User: The target is the acyl carrier protein of Streptomyces bohaiensis: MNDQHAAATAGPSEDERAVQDWVLERLAAHLEVPVEQLPEDAVFTEVGLSSIRAVELVTEIEEQYDLELSPVLLYDHPSVLEVARRVTEARRGVAAGADG

The starting binder is a nanobody, numbered sequentially along its chain: EVQLVESGGGLVQTGGSLRLSCTASGSILNFKLIGWYRQVPGTQYELVAGIYNPILIVYEDSVKGRFTISRDNAKNTLYLQMNSLKPEDTGMYYCAGKEGGKIRRSWGQGTQVTVSS

In silico complex, binder last:
Amino acid sequence: MNDQHAAATAGPSEDERAVQDWVLERLAAHLEVPVEQLPEDAVFTEVGLSSIRAVELVTEIEEQYDLELSPVLLYDHPSVLEVARRVTEARRGVAAGADG
Amino acid sequence: EVQLVESGGGLVQTGGSLRLSCTASGSILNFKLIGWYRQVPGTQYELVAGIYNPILIVYEDSVKGRFTISRDNAKNTLYLQMNSLKPEDTGMYYCAGKEGGKIRRSWGQGTQVTVSS
């Protein structure tokens, strides 16, 4: 067995998992497929999410979690887990304030 | 509060054209996202065409090449030119936008587009 850089690939925290699950369900809805057909860490572009549906999905996430995400997210070909981590970071940043 | 007012809907035959307008009571440059949504009865609103982060223009696949979104910043007006209309384009069309720093979208009252065969 190989050592790997597993720290970056460790499973999500409980808070991240809840966001990941919600985002995955919404992604499946936009793609009109059962959520079971998607990898848990689906990459939006690789599973066929169009640009317009990606804009809608980001908007839904912002409304669901009462936060604003950087537009850079759409340019970086995000995955469900990466989005979940960005949502969790945004929530922590708001709670911690600036330069904390 | 920004108000959005749509106009330009109506009845048109298949193959025809319509131009929808949406005038904002404030600057449309304040919108992170502004676009046209269509509601199909019993479903959520779906974005049909939008302008995101000033330079990204997105279209639903079924309207690409037939619909063109544009804006006149001096008039605070968003447009949707709808060409080669099909019966499946029938629906209530809403202008809506999300200002930077806001959570909720601002919505117009809608304009009906009906395409007959």

Advisor: All structures and outcomes here are computed, with each effect drawn from comparing predicted interfaces rather than from measurement.

User: What does L33K do? The binder's Leu33, in CDR1, rests against target Val55.

Advisor: It ranks worse than the start, with no reliable binding position predicted. A charged lysine is probably a poor partner for nonpolar valine.

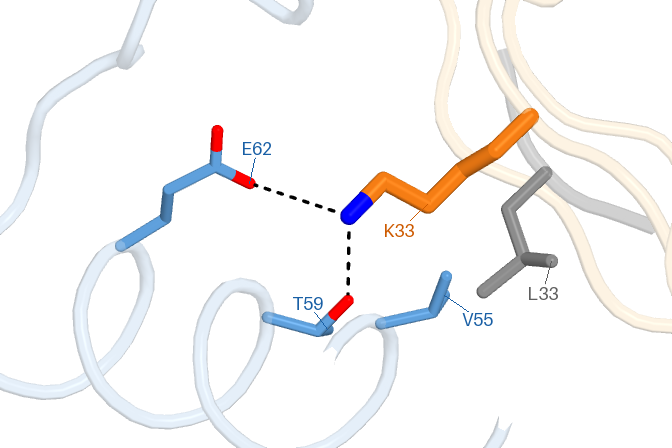
L33K near target Val55, Thr59 and Glu62, with the old side chain gray, the new one orange and target residues blue. In every panel, a dashed line is a polar contact in that particular model; the discussion ignores those that don't recur across predictions.

User: And K98H? In CDR3, Lys98 forms a salt bridge with target Glu62.

Advisor: That is a predicted loss, and the docking becomes uncertain. Histidine is shorter and mostly neutral, so it likely cannot sustain the bridge.

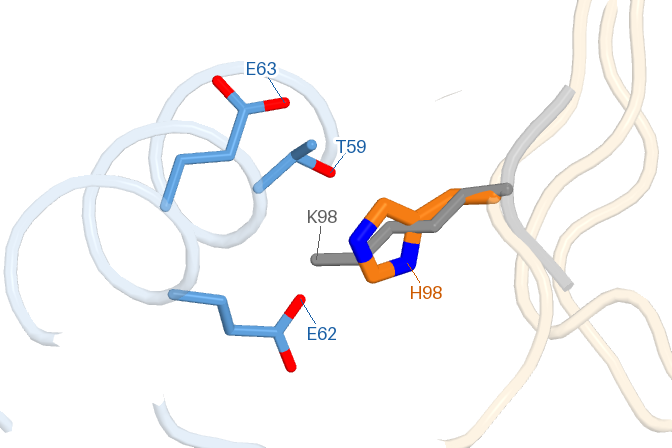
K98H near target Thr59, Glu62 and Glu63.

User: Suppose K98M comes with G101R, whose glycine makes a backbone hydrogen bond to target Glu68.

Advisor: This candidate ranks far worse and has no dependable placement. Methionine lacks lysine's charge and arginine may crowd the loop, but their effects cannot be separated.

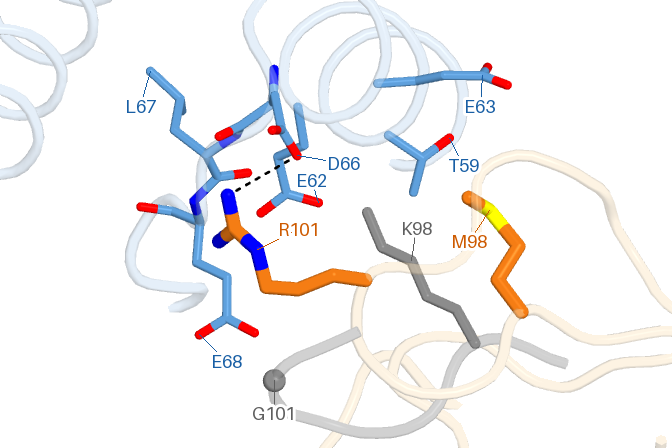
K98M and G101R near target Thr59, Glu62, Glu63 and Glu68.

User: What about K98S and G101S at those same contacts with target Glu62 and Glu68?

Advisor: The predicted loss is large, with the complex again unresolved. Small polar replacements do not suffice, perhaps because the charge, glycine's flexibility or both are needed.

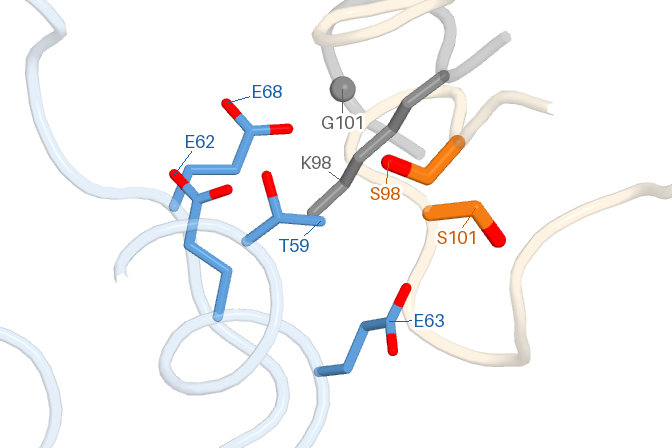
K98S and G101S near target Thr59, Glu62, Glu63 and Glu68.

User: How does L33Y fare, replacing the leucine against target Val55?

Advisor: It is computed to be strongly unfavorable, and no clear binding mode emerges. Taken with lysine, tyrosine suggests that this spot prefers a nonpolar side chain of leucine's size.

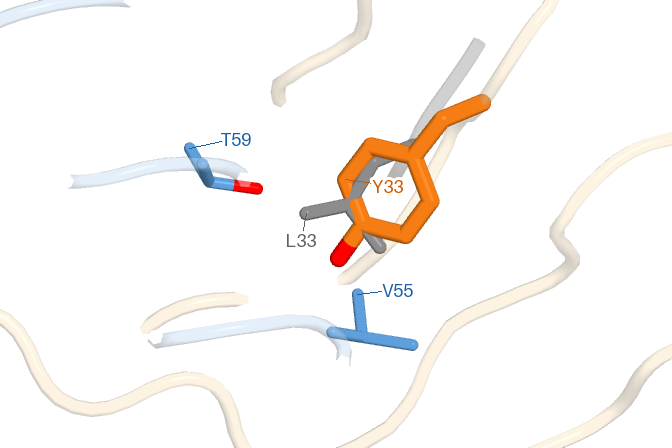
L33Y near target Val55 and Thr59.

User: In CDR3, Ile103 lies against target Glu63, Asp66 and Leu67. What happens with I103V?

Advisor: The ranking is essentially unchanged. Valine keeps target Asp66 and Leu67 but loses Glu63, a contact that seems dispensable here.

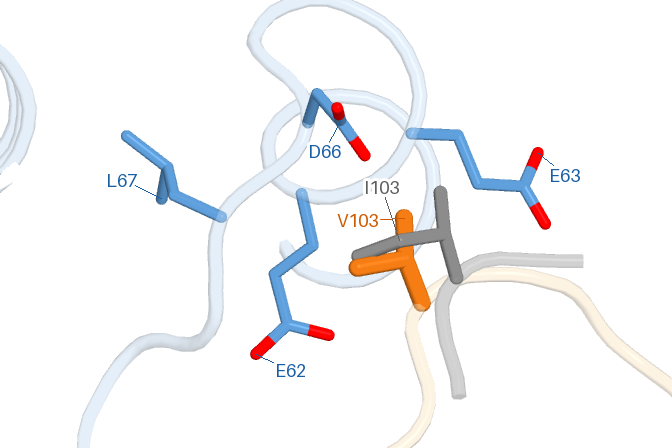
I103V near target Glu63, Asp66 and Leu67.

User: And G100I, where the CDR3 glycine only grazes target Glu68?

Advisor: It is computed to be neutral. Isoleucine makes equally faint contact, so the added bulk apparently finds little to engage.

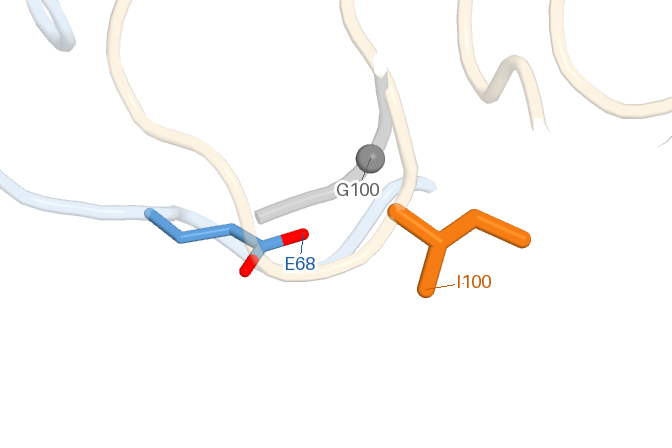
G100I near target Glu68.

User: Consider Y52L with G101A. Tyr52, in CDR2, contacts target Val55 and Leu74, while Gly101 bonds to target Glu68.

Advisor: The pair ranks worse, with an uncertain fit. Leucine may cover less of the nonpolar patch than the ring does, or alanine may strain the loop. The start remains the incumbent.

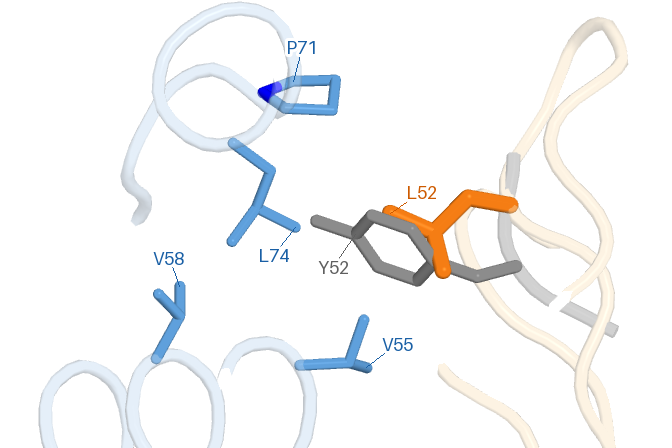
Y52L near target Val55, Val58, Pro71 and Leu74.

User: What about V58L? This CDR2 valine sits against target Ser51 and Ile52.

Advisor: It brings a predicted gain and becomes the incumbent. Leucine touches target Ile52 and Val55, giving up Ser51, and its longer reach probably fills this nonpolar surface better. Target Glu56 also gains a hydrogen bond with binder Tyr37 and a salt bridge with binder Arg105, while losing its bond to binder Leu47's backbone.

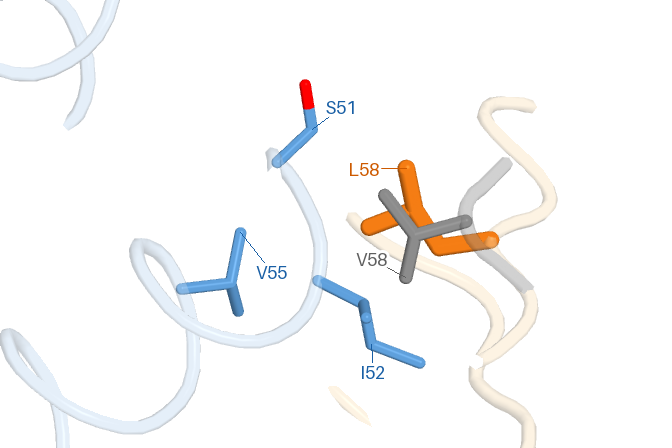
V58L near target Ser51, Ile52 and Val55.

User: Take L33A with R105K. Leu33 meets target Val55, while CDR3's Arg105 forms salt bridges with target Glu56 and Glu63 and touches Thr59.

Advisor: They rank far worse, leaving no trustworthy arrangement. Alanine may leave a gap, and lysine, though positive, may not span both glutamates as arginine's broad tip does. Either could be responsible.

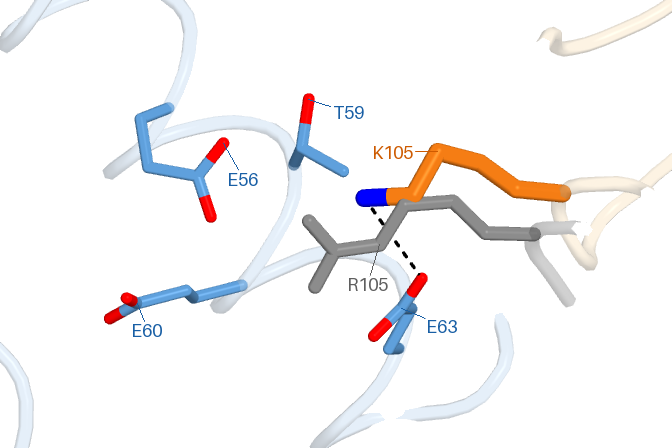
R105K near target Glu56, Thr59, Glu60 and Glu63.

User: How about G100R, at the edge of target Glu68, with R105Y, replacing the bridge to target Glu56 and Glu63?

Advisor: A large loss is predicted, and the binder's position is unclear. Tyrosine cannot form salt bridges, and a positive charge elsewhere does not seem to compensate, though neither mutation is isolated.

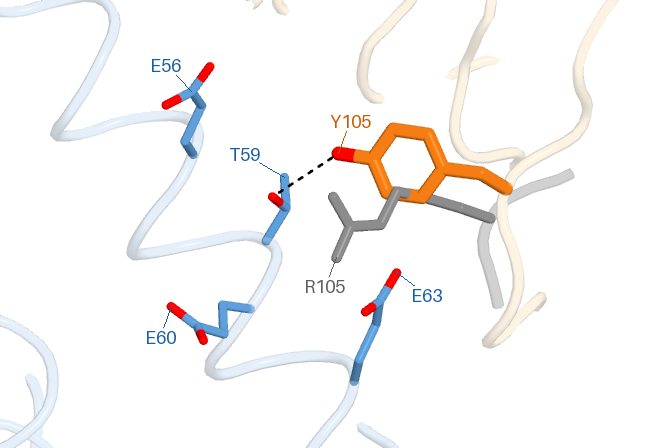
R105Y near target Glu56, Thr59, Glu60 and Glu63.

User: What does I103T do? In the incumbent, Ile103 touches target Asp66 and Leu67.

Advisor: It is computed to be favorable and is carried forward. Threonine keeps both contacts and adds a hydrogen bond to target Asp66, likely suiting this partly polar site better than isoleucine or valine. Binder Lys32, Leu33 and Leu58 also pick up target Pro71, Thr59 and Ser51, respectively.

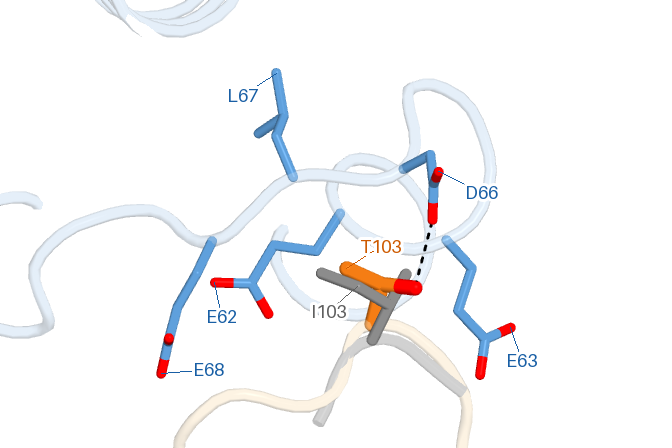
I103T near target Asp66, Leu67 and Glu68.

User: And Y52I with G101E? Tyr52 now covers target Val55, Pro71 and Leu74, and Gly101 still bonds to target Glu68.

Advisor: This candidate ranks far worse, without a credible docking. The aromatic ring is gone, and the new glutamate may be repelled by target Glu68, but their shares of the loss are unknown.

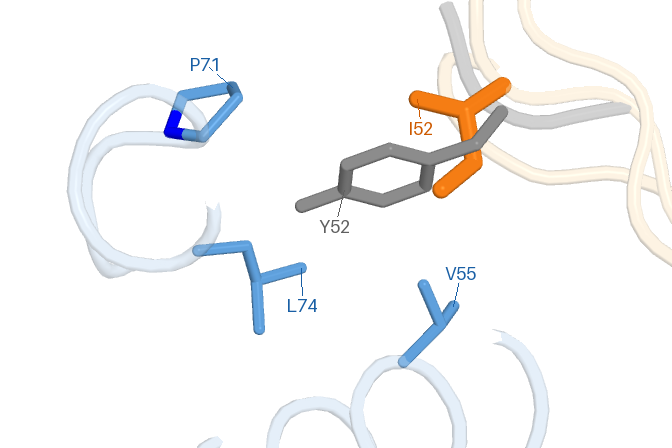
Y52I, laid onto the incumbent's pose, near target Val55, Pro71 and Leu74.

User: Thr103 hydrogen-bonds to target Asp66 and touches Leu67. What about T103S?

Advisor: It ranks about level, so threonine stays. Serine still touches target Asp66 but loses the hydrogen bond and the Leu67 contact, so those interactions alone cannot explain threonine's earlier gain.

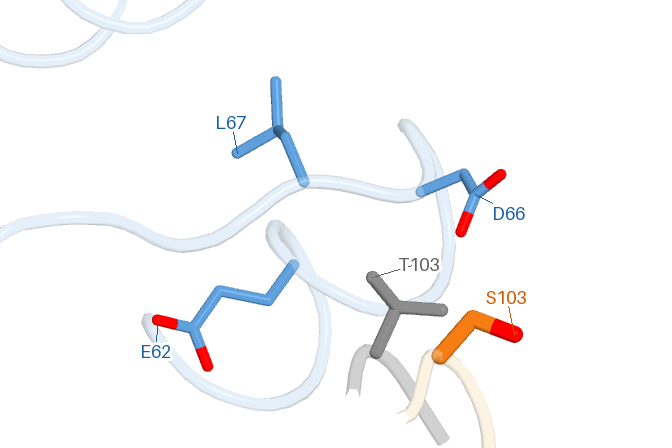
T103S near target Glu62, Asp66 and Leu67.

User: What happens with Y59E? This CDR2 tyrosine just brushes target Ile52.

Advisor: It is computed to be unfavorable. Glutamate is just as peripheral, but the interface shifts. Binder Glu46 and Leu47 gain polar contacts around target Arg53 and Glu56, while binder Tyr37 loses its hydrogen bond to Glu56, and binder Lys32 and Leu33 lose target Pro71 and Thr59. The cost is probably indirect.

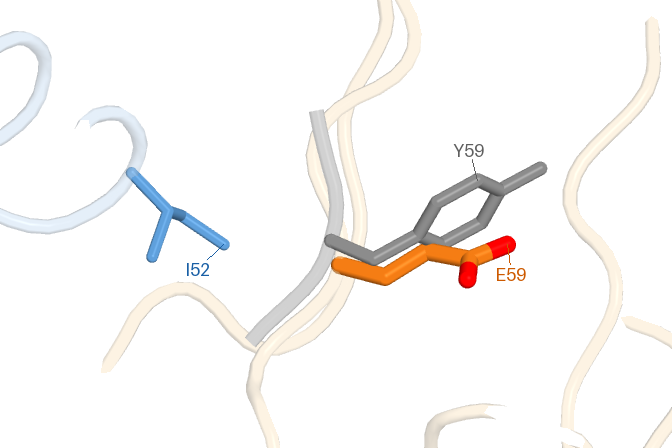
Y59E near target Ile52.

User: Consider P54N with G100F. Pro54, in CDR2, has no lasting target contact, and Gly100 skims target Glu68.

Advisor: Together they give a predicted gain and form the new incumbent. Neither adds a firm contact, and binder Tyr52 loses target Leu74, so the contacts do not explain the result. Altered loop shape is possible, but neither mutation can be credited alone.

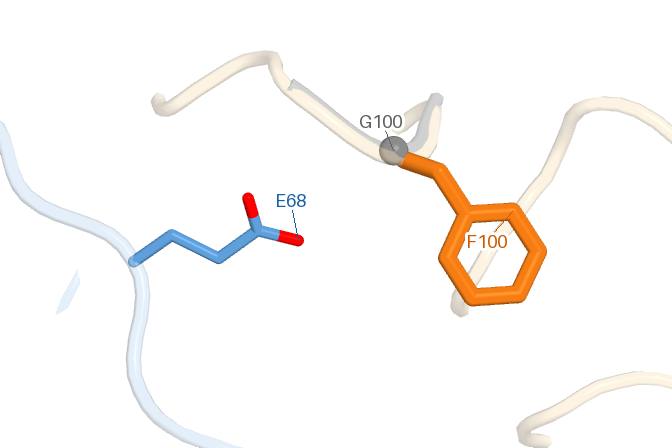
G100F near target Glu68.

User: How does L58F fare? Leu58 nestles against target Ser51, Ile52 and Val55.

Advisor: The predicted loss is large. Phenylalanine keeps those contacts, and binder Tyr52 and Leu56 even gain target Leu74 and Tyr75, respectively. The contacts leave the drop unexplained, although the rigid ring may fit less comfortably than leucine.

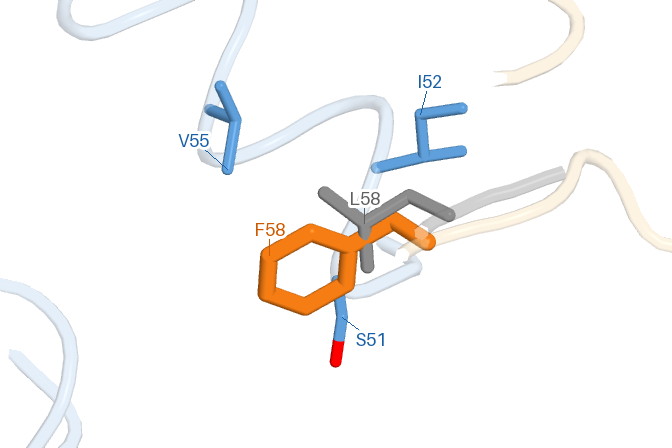
L58F near target Ser51, Ile52 and Val55.

User: And K98N with R105W? Lys98 pairs with target Glu62, Arg105 with target Glu56 and Glu63, and both touch target Thr59.

Advisor: The combination is computed to be strongly unfavorable, and the binding geometry is undetermined. Removing both positive charges probably leaves this acidic helix without its main partners.

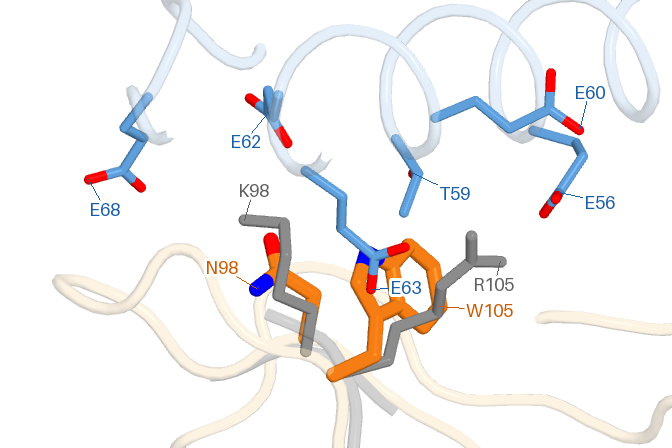
K98N and R105W, laid onto the incumbent's pose, near target Glu56, Thr59, Glu62 and Glu63.

User: Which design is best overall?

Advisor: The incumbent carrying P54N, V58L, G100F and I103T ranks far better than the start and has a confidently predicted interface, though whether it really binds is unknown.

Its sequence is: EVQLVESGGGLVQTGGSLRLSCTASGSILNFKLIGWYRQVPGTQYELVAGIYNNILILYEDSVKGRFTISRDNAKNTLYLQMNSLKPEDTGMYYCAGKEFGKTRRSWGQGTQVTVSS

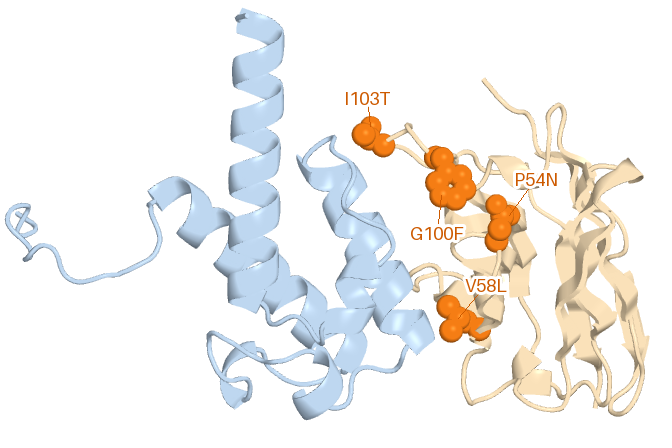
The final complex, with the target pale blue, the binder pale orange and side chains that differ from the start as orange spheres.

User: What does this target want from a binder?

Advisor: The predictions favor long, positive side chains facing its acidic surface: binder Lys98 at target Glu62, Arg105 between target Glu56 and Glu63, and Lys32 at target Glu62 and Glu68. Binder Tyr37 adds a hydrogen bond to target Glu56, and binder Glu60 pairs with target Arg53.

Around target Ile52, Val55 and Pro71, they favor well-sized hydrophobic groups: leucines at binder positions 33 and 58, alongside Leu47 and Tyr52. A small hydroxyl-bearing residue suits binder position 103, beside target Asp66, while position 100 tolerates bulk.

They disfavor lysine or tyrosine at binder position 33, phenylalanine at 58, glutamate at 59 and replacing Lys98. Binder Tyr52, Gly101 and Arg105 also look worth keeping, although the evidence against replacing them comes only from paired mutations.